A nanobody against a Lolium small ubiquitin-related modifier

The target is a small ubiquitin-related modifier (SUMO) from the grass Lolium, one of a family of proteins that cells attach to other proteins to regulate them. The site combines an exposed strand, a neighboring helix and a loop near the N-terminus.

Target sequence: MSGVTSGGGGGDGRMNVKVKGQDGEEVFFRVKGSTRLKKLMNAYCDHKSMRANSFVFLFDGHRINGEQTPGELEMEEGDTIAAMLPQTGG

Starting nanobody sequence: QVQLVQSGGGLVQAGGSLRLSCAASVRLDDDVYMGWYRQAPGKQRELVADITGEGNANYADSGKGRFTISRDNAKNTVYLQMNRLKPEDTAVYYCHAYDEASGIIIAWGQGTQVTVSS

Backbone model:
């Protein structure tokens, strides 16, 4: 049983994870360690009124993708994912 | 934007009871769940209880058997009845609302201090 790798926190197996945009806004999510991050990424895009896949998401300095989970990335309660718009020529 | 306004809380003797209330500024859909977290000094914020749009309650072990969460959807309000309080229940209690479908916490309450003296 490996469910003990989380750092404690809530009693329902969910953890709070924040997504912080370049505008400084933090959007709080409540997800399980087994939740595929595409749910969070899609919900974030919808929240910002942007199309799916509009953002690059970073955790601990590394780009992450929607098939990964908080458990695989060893996320802990209150951790932050950075959301960044890709650079585009102007 | 949803605002959550908390009331209740304060100082109480060990063994006593408190009832916390959290009122939402607008009517919330059934798919918006509400719950309570608490944070003691030097500790992580932890879930205390939550309640689904259908009224199903879930409790963390620390308050199980002593705490009761309820929801009055007509008043957009959730209540946390805390009985047989112990000094270790001392914490700031935060109400929150989240959209279960998206997983987004759409609002936090301002926090209320509960202090249980022995």
């Amino acid at each position: 049983m490996s469910g003990v790798t989380s750092g404690g926190g809530g009693g329902d197996g969910r953890m709070n994870v924040k997504v912080k945009g370049q505008d400084g806004e933090e959007v709080f999510f409540r997800v399980k360690g087994s939740t595929r991050l595409k749910k969070l990424m899609n919900a974030y895009c919808d929240h910002k009124s942007m199309r799916a896949n509009s953002f690059v998401f970073l955790f601990d300095g590394h780009r992450i993708n929607g098939e990964q989970t908080p458990g695989e990335l060893e996320m802990e309660e209150g951790d932050t994912i950075a959301a960044m718009l890709p650079q585009t020529g102007g | 934007q949803v605002q959550l306004v908390q009331s209740g809380g304060g100082l109480v003797q060990a063994g006593g009871s408190l009832r916390l209330s959290c009122a939402a500024s607008v009517r919330l859909d059934d798919d918006v769940y509400m719950g309570w977290y608490r944070q003691a000094p030097g500790k992580q914020r932890e879930l205390v209880a939550d309640i689904t749009g259908e009224g199903n309650a879930n409790y963390a072990d620390s308050g199980k058997g002593r705490f009761t969460i309820s929801r009055d959807n007509a008043k957009n309000t959730v209540y946390l009845q805390m009985n047989r309080l112990k000094p270790e229940d001392t914490a700031v209690y935060y109400c929150h609302a989240y959209d279960e479908a998206s997983g987004i916490i759409i609002a936090w309450g301002q926090g209320t201090q509960v202090t249980v003296s022995s």

Residues are numbered sequentially along each chain, not by an antibody scheme. All structures and binding effects here are computed, not measured.

At the start, the binder's CDR3 runs along the target strand, with G103 and I105 making backbone hydrogen bonds to target R30 and F28, respectively. Between them, binder I104 sits against target V27, F29, A43 and H47. Binder L47, D50, H96 and Y98 gather around target R30. This design is the first lead, and each variant is built on and compared with the current lead.

Y98V, in CDR3, scores below the starting design. The tyrosine rests against target R30, whereas the valine variant cannot be placed on the target with confidence. A short, branched side chain may be unable to cover the arginine. Y98 stays.

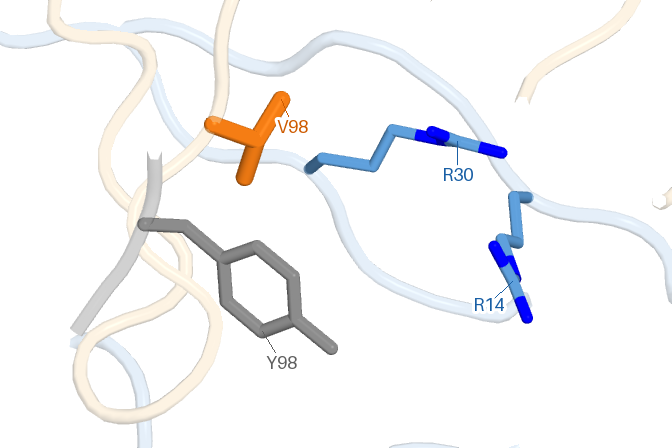
Y98V near target R14 and R30, with the old side chain in gray, the new one in orange and target residues in blue. The close-ups each come from a single predicted structure, whose polar contacts are dashed; the discussion ignores those that don't recur across predictions.

With D29A and V32I together in CDR1, predicted affinity increases. Neither position holds a steady contact with the target before or after, so the contacts do not explain the gain. Both edits enter the current lead.

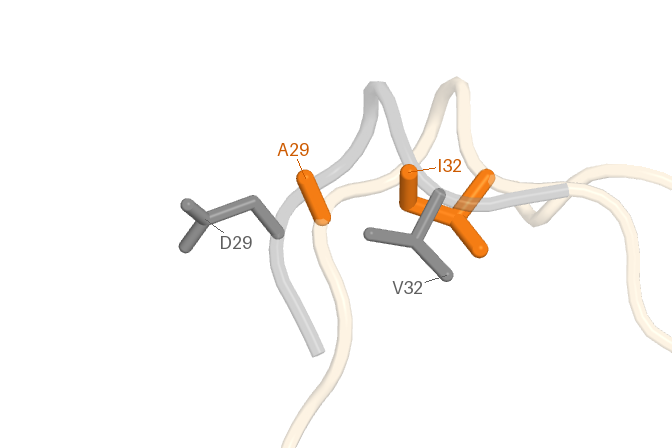
D29A and V32I, with no target residue close enough to draw.

N58H in CDR2, combined with Y98E and I105E in CDR3, is computed to be strongly unfavorable. In the current lead, N58 only grazes target D12 and R30, while Y98 lies against target R30 and hydrogen-bonds to its backbone and to target R14. Binder I105 covers target F28 and R30. The variant has no reliable pose. Putting carboxylates in place of packing side chains is a plausible cause, even with arginines nearby, but the effects cannot be separated. None of the edits is kept.

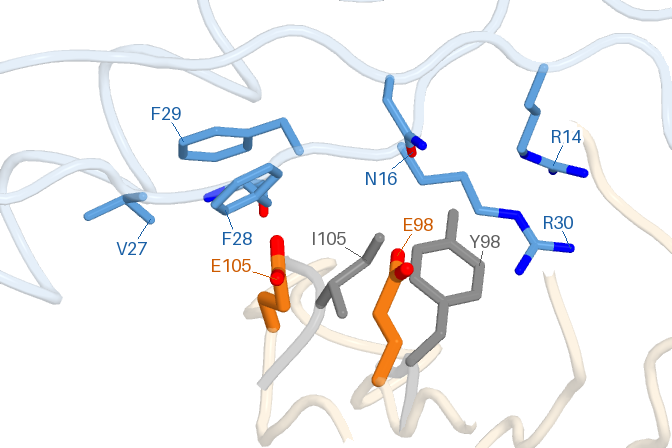
I105E and Y98E laid onto the earlier design's pose, with target R14, N16, F28 and R30 among the residues shown.

Y59N in CDR2 and I104D in CDR3 together score far below the current lead. Y59 has no lasting target contact, but I104 fills the nonpolar patch of target V27, F29 and A43. The variant's placement is uncertain. Burying a charge in that patch would be costly, which makes I104D the likelier cause. Both edits are dropped.

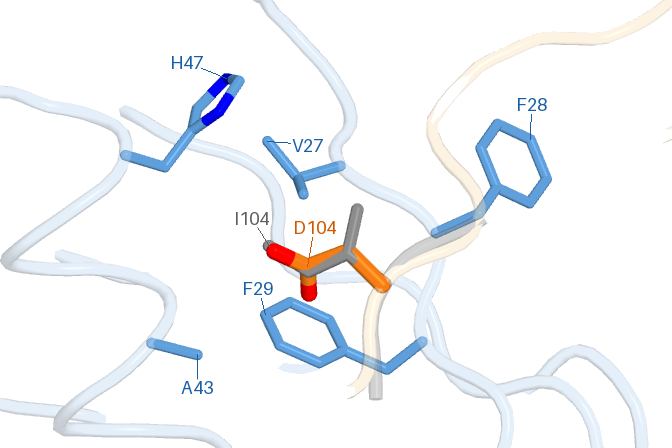
I104D laid onto the earlier design's pose, among target V27, F28, F29, A43 and H47.

D31N in CDR1, with G53Y and A57P in CDR2, is expected to enhance affinity. None of these positions steadily touches the target in either design, yet the pose shifts. Binder I104 gains contact with target H47, binder Y37 and H96 lose hydrogen bonds to target R30, and binder Q44 leaves target E77. The edits may act indirectly through loop shape, and no single one can be credited. All three are carried forward.

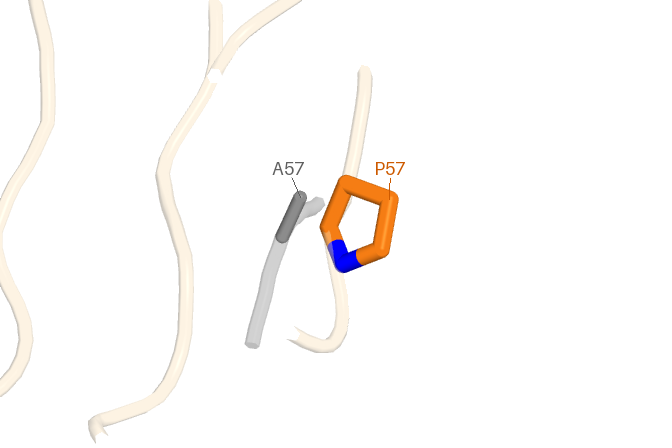
A57P, with no target residue near enough to show.

For N58L in CDR2 with Y98W and G103W in CDR3, predicted affinity decreases. L58 still touches target D12 but cannot make the asparagine's hydrogen bond to its backbone. W98 lies on target R14 and R30 as the tyrosine does, and W103 keeps the backbone pairing with R30 while reaching target V31 and K39. Binder Y37 and H96 regain their bonds to target R30, but binder L47 loses that arginine and binder I104 loses target A43. The added bulk may disturb the existing fit. The current lead stands.

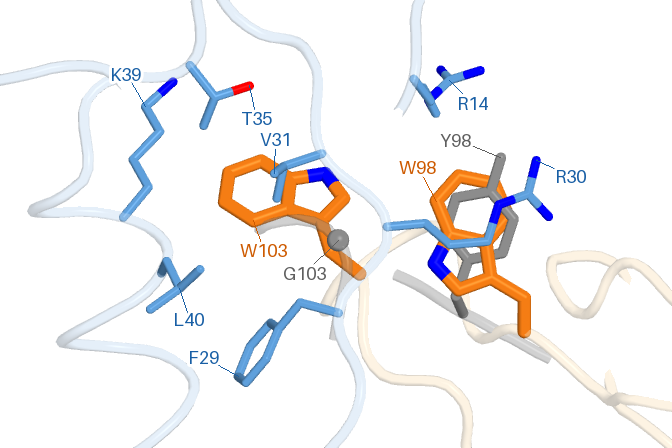
G103W and Y98W, with target residues including R14, R30, V31 and K39.

Pairing N58I with I105V is expected to reduce affinity greatly. The pose moves, and binder residue 58 trades its hydrogen bond and packing at target D12 for contact with target R14. V105 preserves the backbone bond and packing with target F28 but, one carbon smaller, no longer reaches target R30. Either loss could matter, and neither edit is retained.

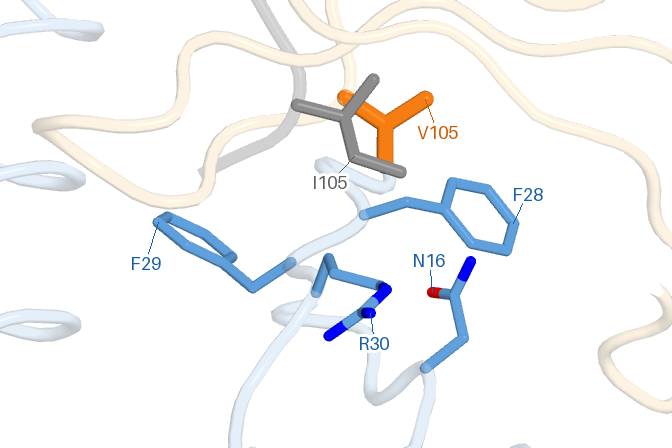
I105V beside target N16, F28, F29 and R30.

Y98L alone is computed to be unfavorable. The tyrosine spans target R14 and R30, while leucine contacts only R30, so the smaller covered surface probably accounts for the cost. The current lead is unchanged.

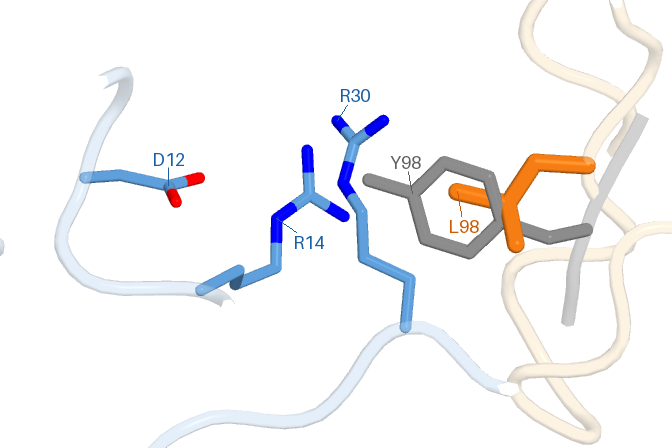
Y98L with target D12, R14 and R30.

When Y98L comes with A101Y and I104N, all in CDR3, predicted affinity decreases sharply. No dependable pose emerges. In the current lead, A101 only brushes target T35 and K39, whereas I104 is seated among target V27, F29, A43 and H47. A polar residue at binder position 104 is again a suspect, although Y98L has its own cost and the effect of A101Y is unknown. The variant is set aside.

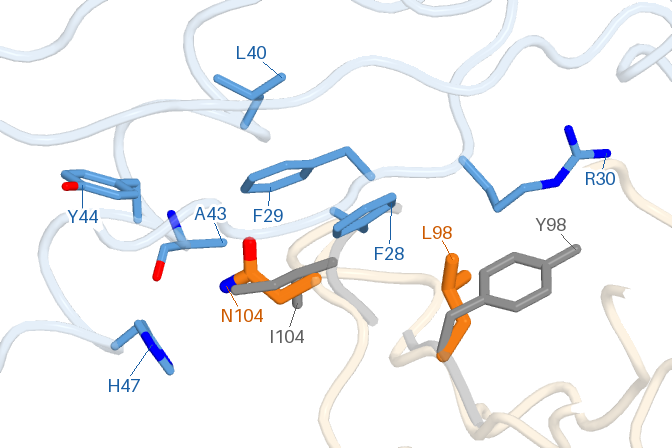
I104N and Y98L laid onto the earlier design's pose, with target residues including F29, R30, A43 and H47.

Y98L together with A101D scores above the current lead. L98 again touches only target R30, while residue 101 goes from glancing contact to a hydrogen bond between its own backbone and target K39. Since Y98L alone is unfavorable in the same background, the gain points to A101D. An acidic residue suits the vicinity of a lysine, but no salt bridge appears in this model. Both edits are carried forward.

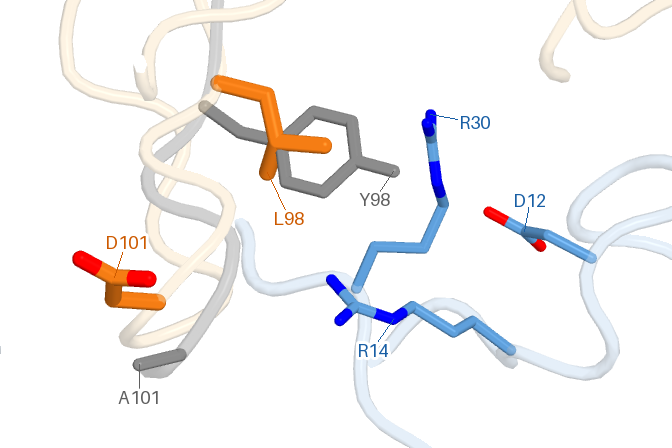
Y98L and A101D, with target D12, R14 and R30 shown.

D101Q leaves predicted affinity about the same. The backbone hydrogen bond to target K39 gives way to a marginal contact. This suggests that neither that bond nor the negative charge is essential, and the contacts leave the earlier advantage over alanine unexplained. D101 stays.

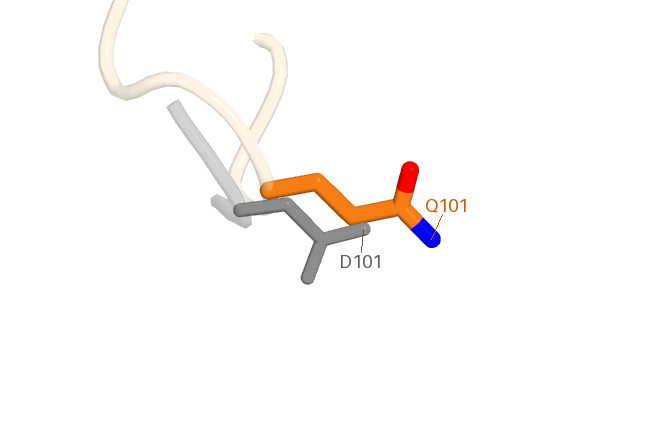
D101Q, with no target residue within drawing range.

D50S, in CDR2, is far inferior by the score. The aspartate forms a salt bridge with target R30, while the short, neutral serine scarcely reaches target D12 or R30. As a lone edit, this is good evidence that the charge pair anchors the modelled interface. D50 is retained.

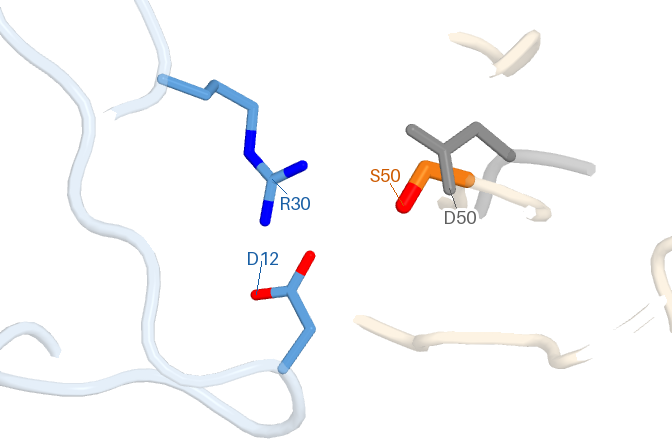
D50S next to target D12 and R30.

Y33F, in CDR1, scores about level with the current lead. Either ring only skims target R30, so the hydroxyl seems dispensable. Binder D101 gains a salt bridge with target K39, without a clear net benefit. The edit is not adopted.

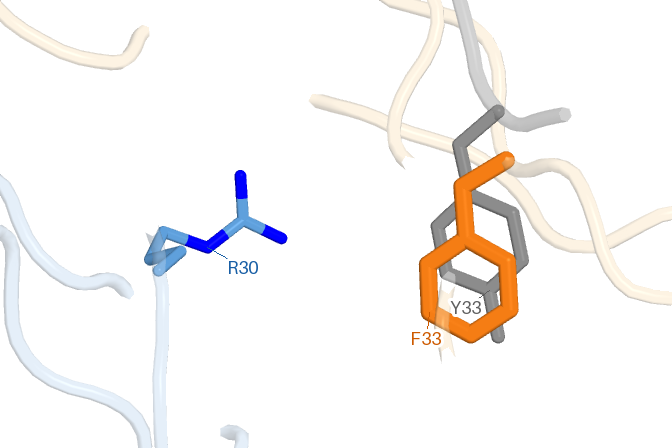
Y33F near target R30.

D50E is expected to reduce affinity. Glutamate keeps the salt bridge to target R30 and adds one to target R14, but it also brings its charge close to target D12. Binder L47 loses its packing on target R30, as does binder N58 on target D12. Keeping the charge probably explains why the penalty is milder than with serine, while the extra length seems to fit poorly. Aspartate remains.

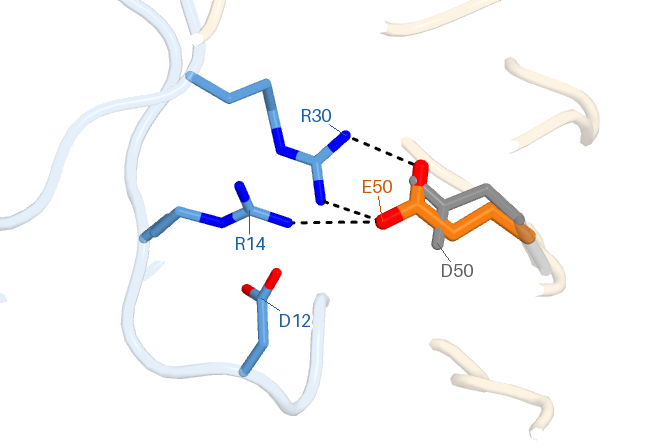
D50E among target D12, R14 and R30.

S102R, in CDR3, is computed to be favorable. Serine makes only faint contact with target F29, V31, K39 and A43. Arginine extends along the target helix, lying against A43, hydrogen-bonding to its backbone and forming a salt bridge with D46. Its length and positive charge appear to engage a surface that serine cannot reach. The edit joins the current lead.

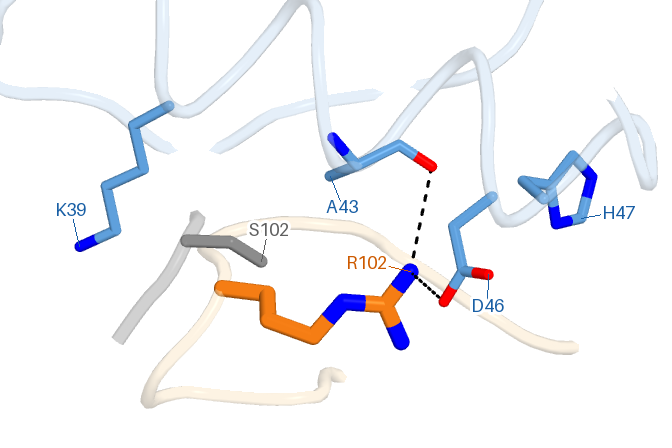
S102R with target K39, A43, D46 and H47.

E100N, also in CDR3, is superior by the score. A salt bridge with target R14 becomes a hydrogen bond to the same residue. The contacts alone do not explain the gain, though a neutral amide may be easier to withdraw from water than a carboxylate. The edit is kept.

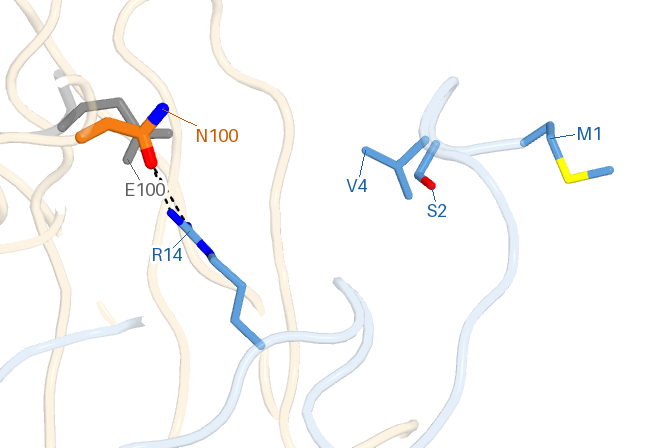
E100N with target M1, S2, V4 and R14.

This last variant is the best overall, carrying D29A, D31N, V32I, G53Y, A57P, Y98L, E100N, A101D and S102R. It scores far above the starting design, and its interface is predicted with confidence.

Final nanobody sequence: QVQLVQSGGGLVQAGGSLRLSCAASVRLADNIYMGWYRQAPGKQRELVADITYEGNPNYADSGKGRFTISRDNAKNTVYLQMNRLKPEDTAVYYCHALDNDRGIIIAWGQGTQVTVSS

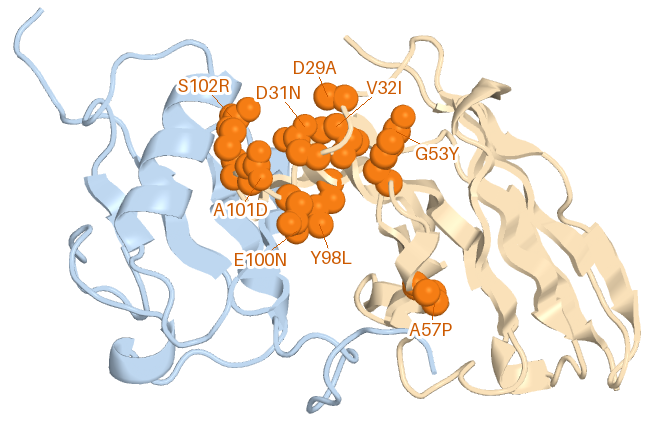
The final complex, with the target in pale blue, the binder in pale orange and side chains that differ from the start as orange spheres.

Against this target, the predictions favor a CDR3 that pairs with the exposed strand through the backbones of binder G103 and I105, with isoleucine at 104 filling the patch of target V27, F29, A43 and H47. Binder I105 and framework residues Y37, R45 and W108 surround target F28. Target R30 is best met by a short acid, binder D50, with packing from binder L47 and a sizeable residue at 98, where tyrosine outscores leucine and valine as single edits. At the rim, the predictions favor binder R102 reaching target D46, a neutral N100 beside target R14, and aspartate or glutamine at binder 101 near target K39.

The predictions argue against removing or lengthening the acid at binder position 50. With less certainty, because the edits come in groups, they also disfavor polar or charged residues at binder 104, glutamate or valine at 105, replacing N58, and tryptophans at both 98 and 103. An extra salt bridge or a larger side chain does not by itself raise predicted affinity, and additions seem to help most when they leave the packing around the target strand intact.